A phenylalanine one residue from the C-terminus is the landmark of this site on a PemK-like, MazF-like toxin from a type II toxin-antitoxin system of Halobacteria. The binder is a 124-residue nanobody, numbered sequentially along its chain rather than by an antibody scheme. All structures here are models, and every effect on binding is a prediction drawn from them, not a measurement.

Target: MVVASDPFGNTPRRPYLIISGQDHPFTGQQYIALGITTKEYPAGLSLANTFEAGTLNRESFVSPWAVVSLMDIDIDRAVARLTTEFVDTAVEAMMEYVFA

Starting nanobody: QVKLEESGGGLVQAGGSLRLSCAASERTEDRILSAWFRQAPGAEREFVAVIFDDDGLPYYADSVKGRFTISRDNAKVTVYLQMNNLKREDTAVYFCAVLAQDNEGDLKKIRFYWGQGTQVTVSS

The predicted pose of the binder on its target:
């Protein structure tokens, strides 16, 4: 999990869950990520009890529908690592939401 | 327009193995991920496995973890699903799916491609 700039420029820096790295010939290293928010939406996934390392200051939720591509330059720092079980759950939720 | 063609389905006894293949009609440079879904009779289509294009990082549904392996041939743009220790509950039509990003004008478009499916039947 990293803090990065919003690629659309609409919000300040926020946390993202990195789910894949992508190598692009013209833009360099890219990452596929899921947005994280403090708002509880119906399909959001709670981060409570999912941290192996690090933490967030506020109760937070992964948004399976909020798939973004981040460039390496957009990433400020790593802030946490989540359990493998939670990451697997988040990716499954994303796949079922996007391909519904 | 990309066409996806699945192959490798068939009848197999419980505990057996099958390998599914999904070939694309053309290479797409903006391919993000490839996945397998399945639909059992009378059920909704469900996620099985996904592999991300560049790093080859796989993710699996809980029901197939440790038994199925998704992989790809980067040179041929072919995706595979190795299915081991098959169970009766794995009986379904298996669909290949691809998520691609098309850069048209100044806007990126997400494109979804589905295969027509291949039948897998697991007997006792």
């Amino acid at each position: 999990m990293v803090v990065a700039s919003d690629p659309f420029g609409n919000t300040p820096r926020r946390p993202y869950l990195i789910i894949s790295g992508q190598d692009h010939p013209f833009t360099g290293q890219q990452y596929i990520a899921l947005g994280i928010t403090t708002k509880e939406y119906p399909a959001g996934l709670s981060l409570a009890n999912t941290f192996e390392a690090g933490t967030l200051n506020r109760e937070s939720f992964v948004s399976p529908w909020a798939v973004v591509s981040l460039m390496d330059i957009d990433i400020d720092r790593a802030v946490a690592r989540l359990t493998t079980e939670f990451v697997d759950t988040a990716v499954e939720a994303m796949m079922e939401y996007v391909f519904a | 327009q990309v066409k996806l063609e699945e192959s490798g389905g068939g009848l197999v006894q419980a505990g057996g193995s099958l390998r599914l293949s999904c070939a694309a009609s053309e290479r797409t440079e903006d391919r993000i991920l490839s996945a397998w879904f399945r639909q059992a009779p009378g059920a909704e289509r469900e996620f099985v496995a996904v592999i991300f294009d560049d790093d080859g990082l796989p993710y699996y549904a809980d029901s197939v973890k440790g038994r199925f392996t998704i992989s790809r041939d980067n040179a041929k743009v072919t995706v595979y699903l190795q299915m081991n220790n098959l169970k009766r509950e794995d009986t379904a039509v298996y669909f290949c799916a691809v998520l691609a990003q098309d850069n048209e004008g100044d806007l990126k478009k997400i494109r979804f491609y589905w295969g027509q499916g291949t039948q897998v039947t697991v007997s006792s």

At the outset, the nanobody's Leu33, Phe37, Ala97, Phe112 and Trp114 surround that phenylalanine, target Phe99, at the end of a helix. CDR2 reaches toward the target loop that begins at Ile19. Mutations are always in the nanobody, and each mutant is compared with the working design, the best up to that point.

## Mutant 1: positions 33 and 99

Leu33Phe/Leu99Tyr brings a large predicted loss. Leu33 in CDR1 lies against target Met95 and Phe99, while Leu99 in CDR3 only grazes the latter. Two aromatic rings may crowd this area, but the mutant has no reliable docked model to show it.

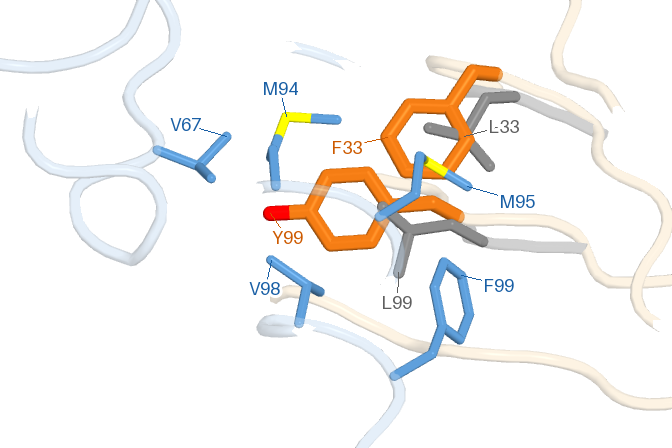
Leu33Phe/Leu99Tyr near target Met95, Val98 and Phe99, with old side chains gray, new ones orange and target residues blue. The close-ups each come from a single predicted structure, whose polar contacts are dashed; the text goes by what most predictions agree on, which may be fewer bonds.

## Mutant 2: positions 52 and 57

With Phe52Tyr/Leu57Phe, computed binding goes down sharply. In CDR2, Phe52 rests on target Ile19, Ser20 and Ile32, and Leu57 skims the first two. The mutant cannot be placed with confidence; a hydroxyl on a largely nonpolar patch or extra bulk at 57 could be responsible.

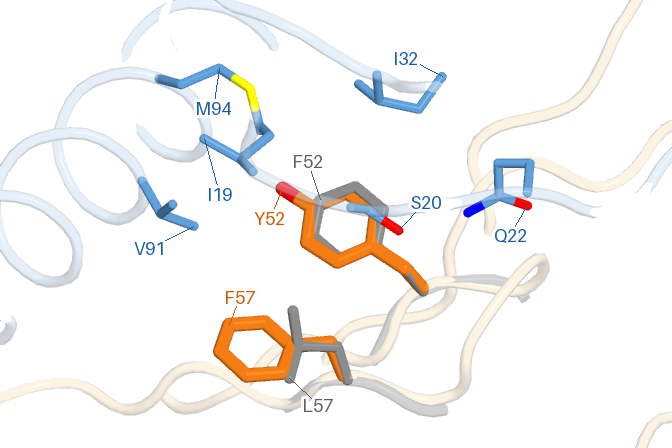
Phe52Tyr/Leu57Phe, laid onto the earlier pose, near target Ile19, Ser20 and Ile32.

## Mutant 3: positions 53 and 59

Asp53Asn/Tyr59Ile is predicted to be strongly deleterious. Asp53 hardly reaches target Gln22, but Tyr59, also in CDR2, hydrogen-bonds to the backbone of target Ile19 and covers Val87, Asp88 and Val91 on the helix. Isoleucine has no hydroxyl for that bond, making it the likelier reason that no convincing complex emerges.

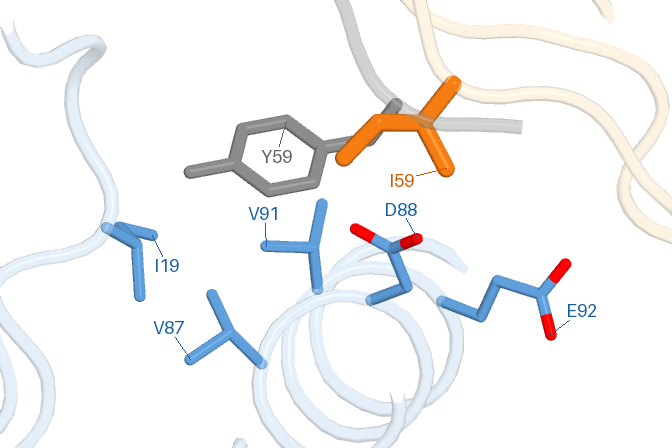
Tyr59Ile beside target Ile19, Val87, Asp88 and Val91.

## Mutant 4: positions 33, 54 and 98

Leu33Gln/Asp54Trp/Val98Thr is far inferior by the computed score. Glutamine puts a polar group where leucine meets target Met95 and Phe99, and tryptophan replaces a small CDR2 residue that touches target Gln22 and hydrogen-bonds to the Asp23 backbone. The nanobody's Val98 has little contact to lose. With the docking uncertain, the effects cannot be separated.

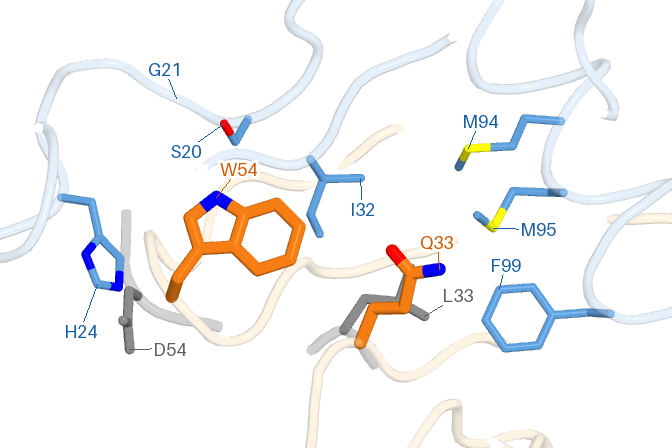
Asp54Trp and Leu33Gln with target Ser20, Gly21, Met95 and Phe99.

## Mutant 5: positions 33, 57 and 97

For Leu33Val/Leu57Ile/Ala97Leu the predicted loss is large, and no dependable pose is found. Leu57 is peripheral, but Leu33 and the CDR3 residue Ala97 both touch target Phe99. Shortening one and enlarging the other may spoil the fit around the ring, even though both stay hydrophobic.

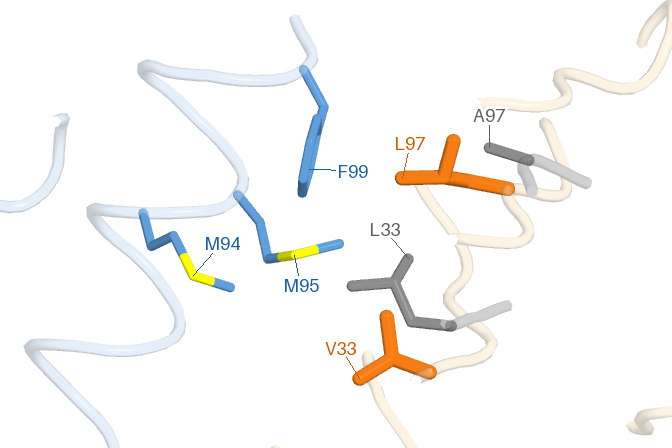
Leu33Val and Ala97Leu near target Met94, Met95 and Phe99.

## Mutant 6: positions 59 and 99

Computed binding drops steeply for Tyr59Asn/Leu99Val. The nanobody's Leu99 makes only glancing contact, so suspicion falls on position 59. Asparagine can hydrogen-bond but is probably too short to bridge the target's loop and helix, though the modeled complex is too uncertain to confirm this.

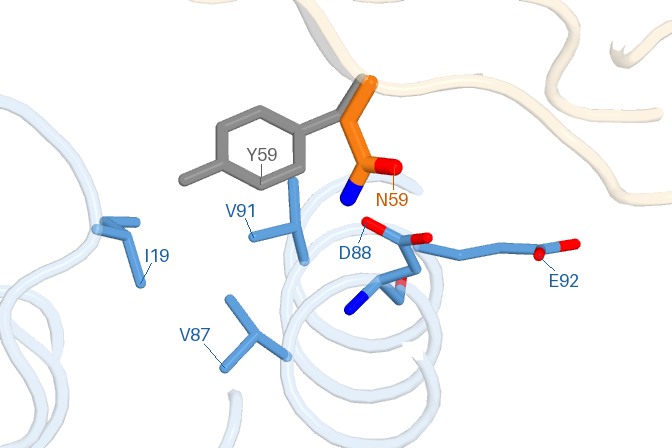
Tyr59Asn, overlaid on the earlier pose, beside target Ile19, Val87, Asp88 and Val91.

## Mutant 7: positions 52, 110 and 112

Phe52Leu/Ile110Leu/Phe112Lys is predicted to be beneficial and becomes the working design. Leu52 keeps the contacts with target Ile19, Ser20 and Ile32, so a ring is not required there. In CDR3, position 110 has no steady contact before or after, while Lys112 retains the packing on target Val98 and Phe99 and adds a hydrogen bond to the Val98 backbone. Lysine plausibly suits a helix end, where carbonyls lie exposed beside nonpolar side chains.

The nanobody's Leu99 also settles onto those two target residues, while Asp54 loses its contacts with target Gln22 and Asp23. No one mutation can be credited.

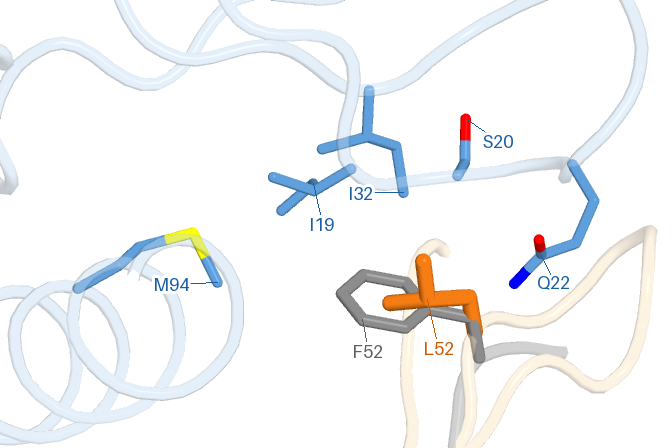
Phe52Leu against target Ile19, Ser20 and Ile32.

## Mutant 8: positions 52 and 106

Leu52Gln/Asp106Glu produces a large predicted loss, with no trustworthy pose. The CDR3 change is conservative, at a residue that just brushes target Phe8. An amide facing target Ile19 and Ile32 in place of leucine seems the greater liability.

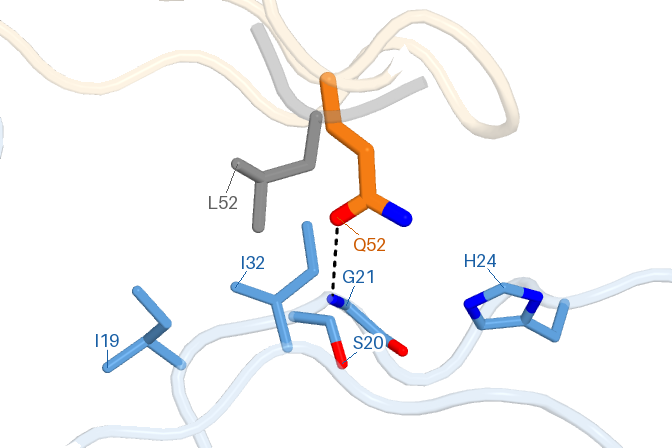
Leu52Gln near target Ile19, Ser20 and Ile32.

## Mutant 9: positions 32 and 52

By the computed score, Ile32Phe/Leu52Arg is greatly inferior. The nanobody's Ile32, in CDR1, and Leu52 both lean on the target's own Ile32. A larger ring and a long charged chain may each fit poorly there, but the mutant yields no credible complex to inspect.

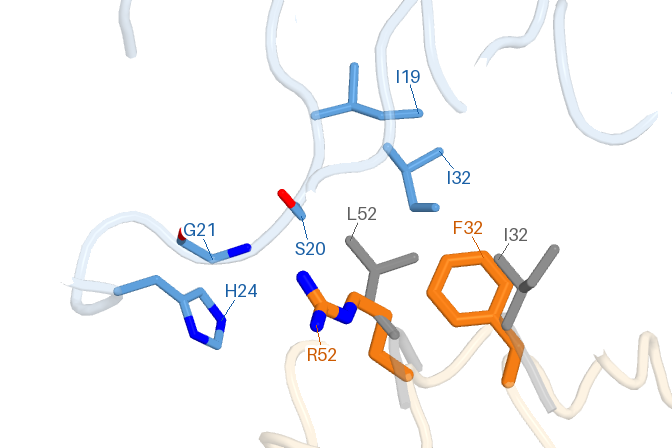
Leu52Arg and Ile32Phe around target Ile19, Ser20 and Ile32.

## Mutant 10: positions 107 and 112

Computed binding goes down with Leu107Arg/Lys112Val. Leu107 in CDR3 lies on target Val67 and Val68, whereas arginine finds no stable partner. Val112 still touches target Phe99 but gives up both the packing and the backbone hydrogen bond at Val98. Either loss could account for the decline.

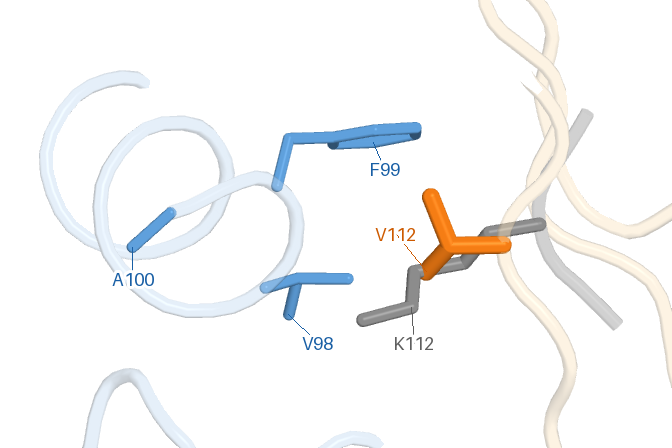
Lys112Val beside target Val98, Phe99 and Ala100.

## Mutant 11: positions 52 and 59

Leu52Pro/Tyr59Gln is predicted to be severely deleterious. Both original residues contact target Ile19. Proline may distort CDR2, and glutamine lacks the flat ring that spreads over target Val87 and Val91, but these remain inferences because the binding mode is unresolved.

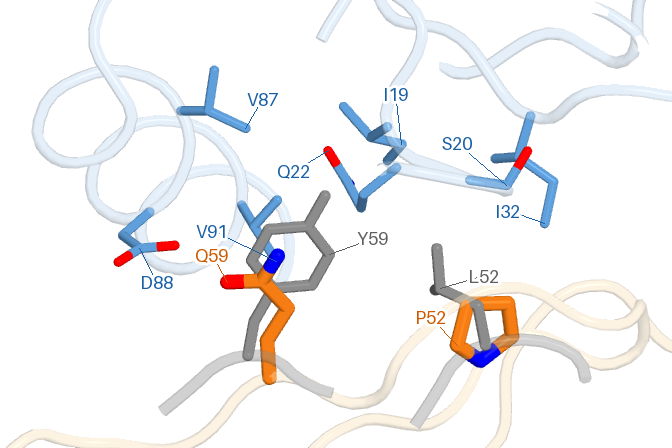
Tyr59Gln and Leu52Pro with target Ile19, Ile32, Val87 and Val91.

## Mutant 12: positions 97 and 99

Ala97Gly/Leu99Phe gives a predicted loss. Glycine removes the methyl group that touches target Phe99, and the new phenylalanine reaches only target Val98, where leucine meets both. Lys112 also slips off target Phe99, and Leu33 off target Met95, suggesting that the whole cluster loosens.

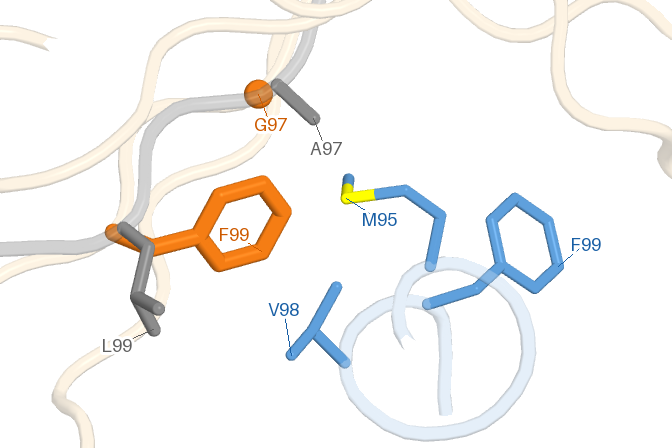
Leu99Phe and Ala97Gly near target Met95, Val98 and Phe99.

## Mutant 13: positions 32 and 57

With Ile32Leu/Leu57Thr, computed binding goes up, and both mutations are carried forward. The contacts do not explain the gain. Leu32 merely grazes target Ile32 and Ser69, where isoleucine packs against the former, and Thr57 stays as marginal to the target's Ile19 loop as leucine.

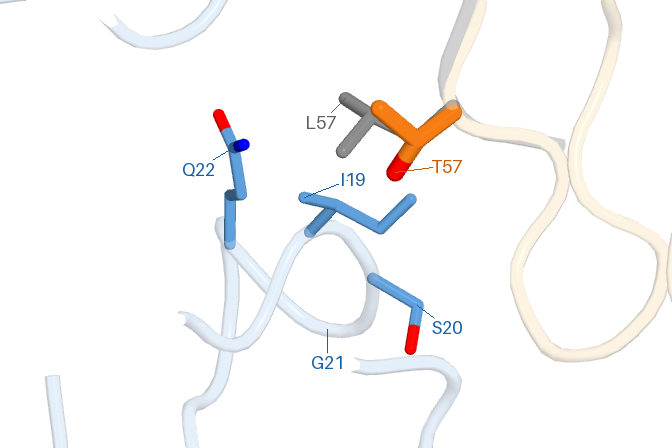
Leu57Thr alongside target Ile19, Ser20, Gly21 and Gln22.

## Mutant 14: positions 28 and 54

Thr28Ile/Asp54Val is superior by the computed score and takes over as the working design. Position 28 in CDR1 makes no lasting target contact with either residue. Asp54, by now hydrogen-bonded to target Ser20, gives way to a valine that packs on target Gln30 and Ile32. Extending the nonpolar contact beside Leu52 is a plausible cause, though the mutation is not tested alone.

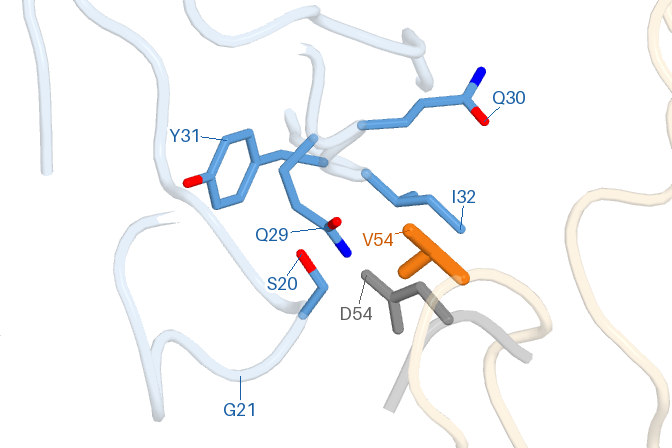
Asp54Val near target Ser20, Gln30 and Ile32.

## Mutant 15: positions 103 and 106

Asn103Tyr/Asp106Gly is predicted to be neutral and is not kept. Neither CDR3 position holds a steady contact with the target before or after, consistent with the lack of effect.

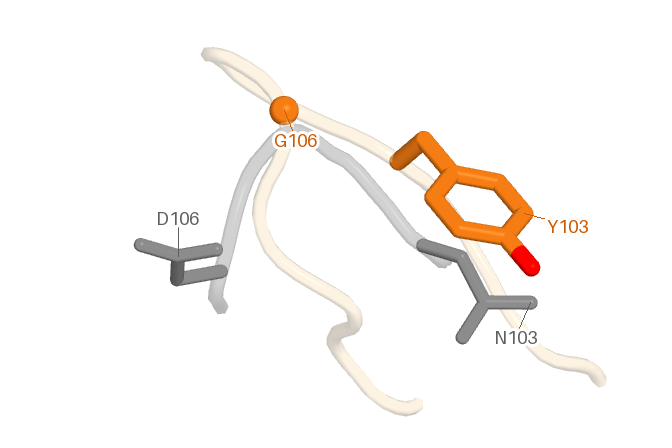
Asn103Tyr/Asp106Gly, with the old binder laid onto the new pose and no target residue close enough to draw.

## Mutant 16: positions 50, 59 and 108

A large predicted loss follows Val50Trp/Tyr59Met/Lys108Ser, leaving the pose in doubt. Val50 in CDR2 sits against target Met95, where tryptophan may be too big, and methionine cannot supply tyrosine's hydrogen bond to target Ile19. Lys108 in CDR3 has no regular partner on the target.

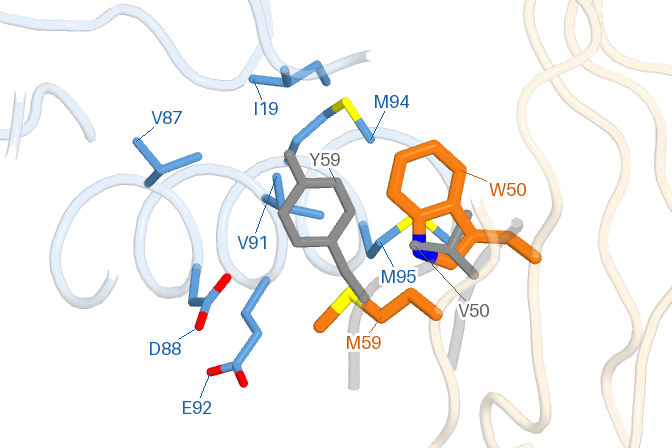
Tyr59Met and Val50Trp with target Ile19, Val87, Val91 and Met95.

## Mutant 17: positions 55 and 106

Asp55Thr/Asp106Ser is predicted to be deleterious. Asp55 in CDR2 touches target Ser20 and hydrogen-bonds to the Gly21 backbone. Threonine bonds to the Ser20 backbone instead and reaches target His24, while Val54 loses its hold on target Ile32. Ser106 only skims target Phe8, so a shift in CDR2 is the more probable cause.

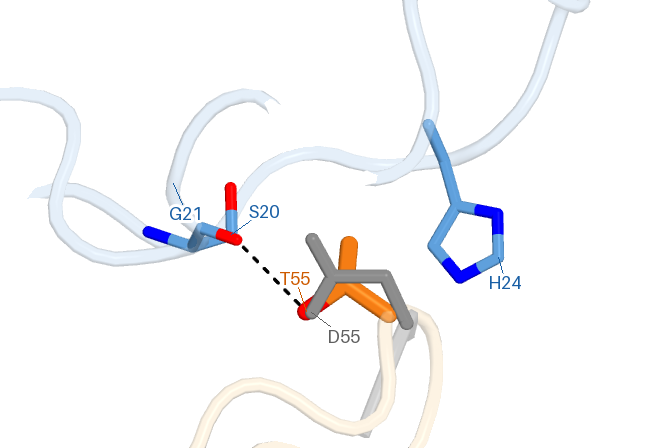
Asp55Thr next to target Ser20, Gly21 and His24.

## The resulting design

The best design is mutant 14, which carries Thr28Ile/Ile32Leu/Phe52Leu/Asp54Val/Leu57Thr/Ile110Leu/Phe112Lys. Its predicted binding is far better than the starting nanobody's, and its interface is modeled with confidence.

Final nanobody: QVKLEESGGGLVQAGGSLRLSCAASERIEDRLLSAWFRQAPGAEREFVAVILDVDGTPYYADSVKGRFTISRDNAKVTVYLQMNNLKREDTAVYFCAVLAQDNEGDLKKLRKYWGQGTQVTVSS

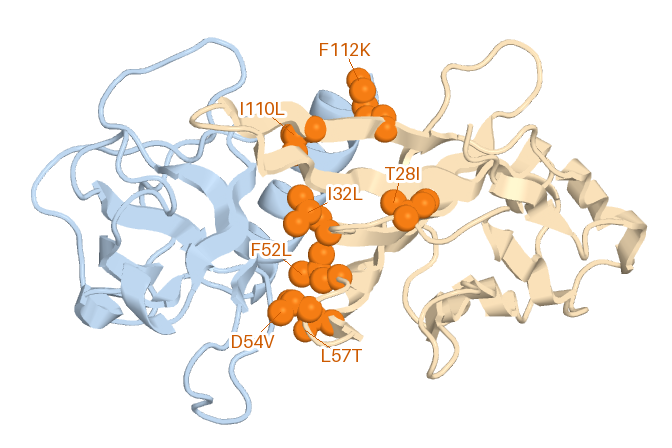
The final complex, with the target pale blue, the binder pale orange and side chains that differ from the start as orange spheres.

## What the target wants

The predictions favor a close hydrophobic fit around the end of the target helix. The nanobody's Leu33, Phe37, Ala97, Leu99 and Trp114 enclose target Phe99, and Leu33, Phe37, Phe47 and Val50 cover target Met95. At 112, they favor a long side chain such as lysine that can both pack and donate a hydrogen bond to the target Val98 backbone. Earlier along the helix, framework Lys65 forms a salt bridge with target Asp88.

In CDR2, the models favor Tyr59 linking target Ile19 to the helix, aliphatic Leu52 and Val54 on target Ile32, and Asp55 bonded to the target Gly21 backbone.

They argue against replacing Tyr59 or Leu33, putting polar residues or proline at 52, and resizing positions 50 or 97. Every mutant changes several residues at once, so these cautions rest on recurring patterns and modeled contacts rather than on isolated tests.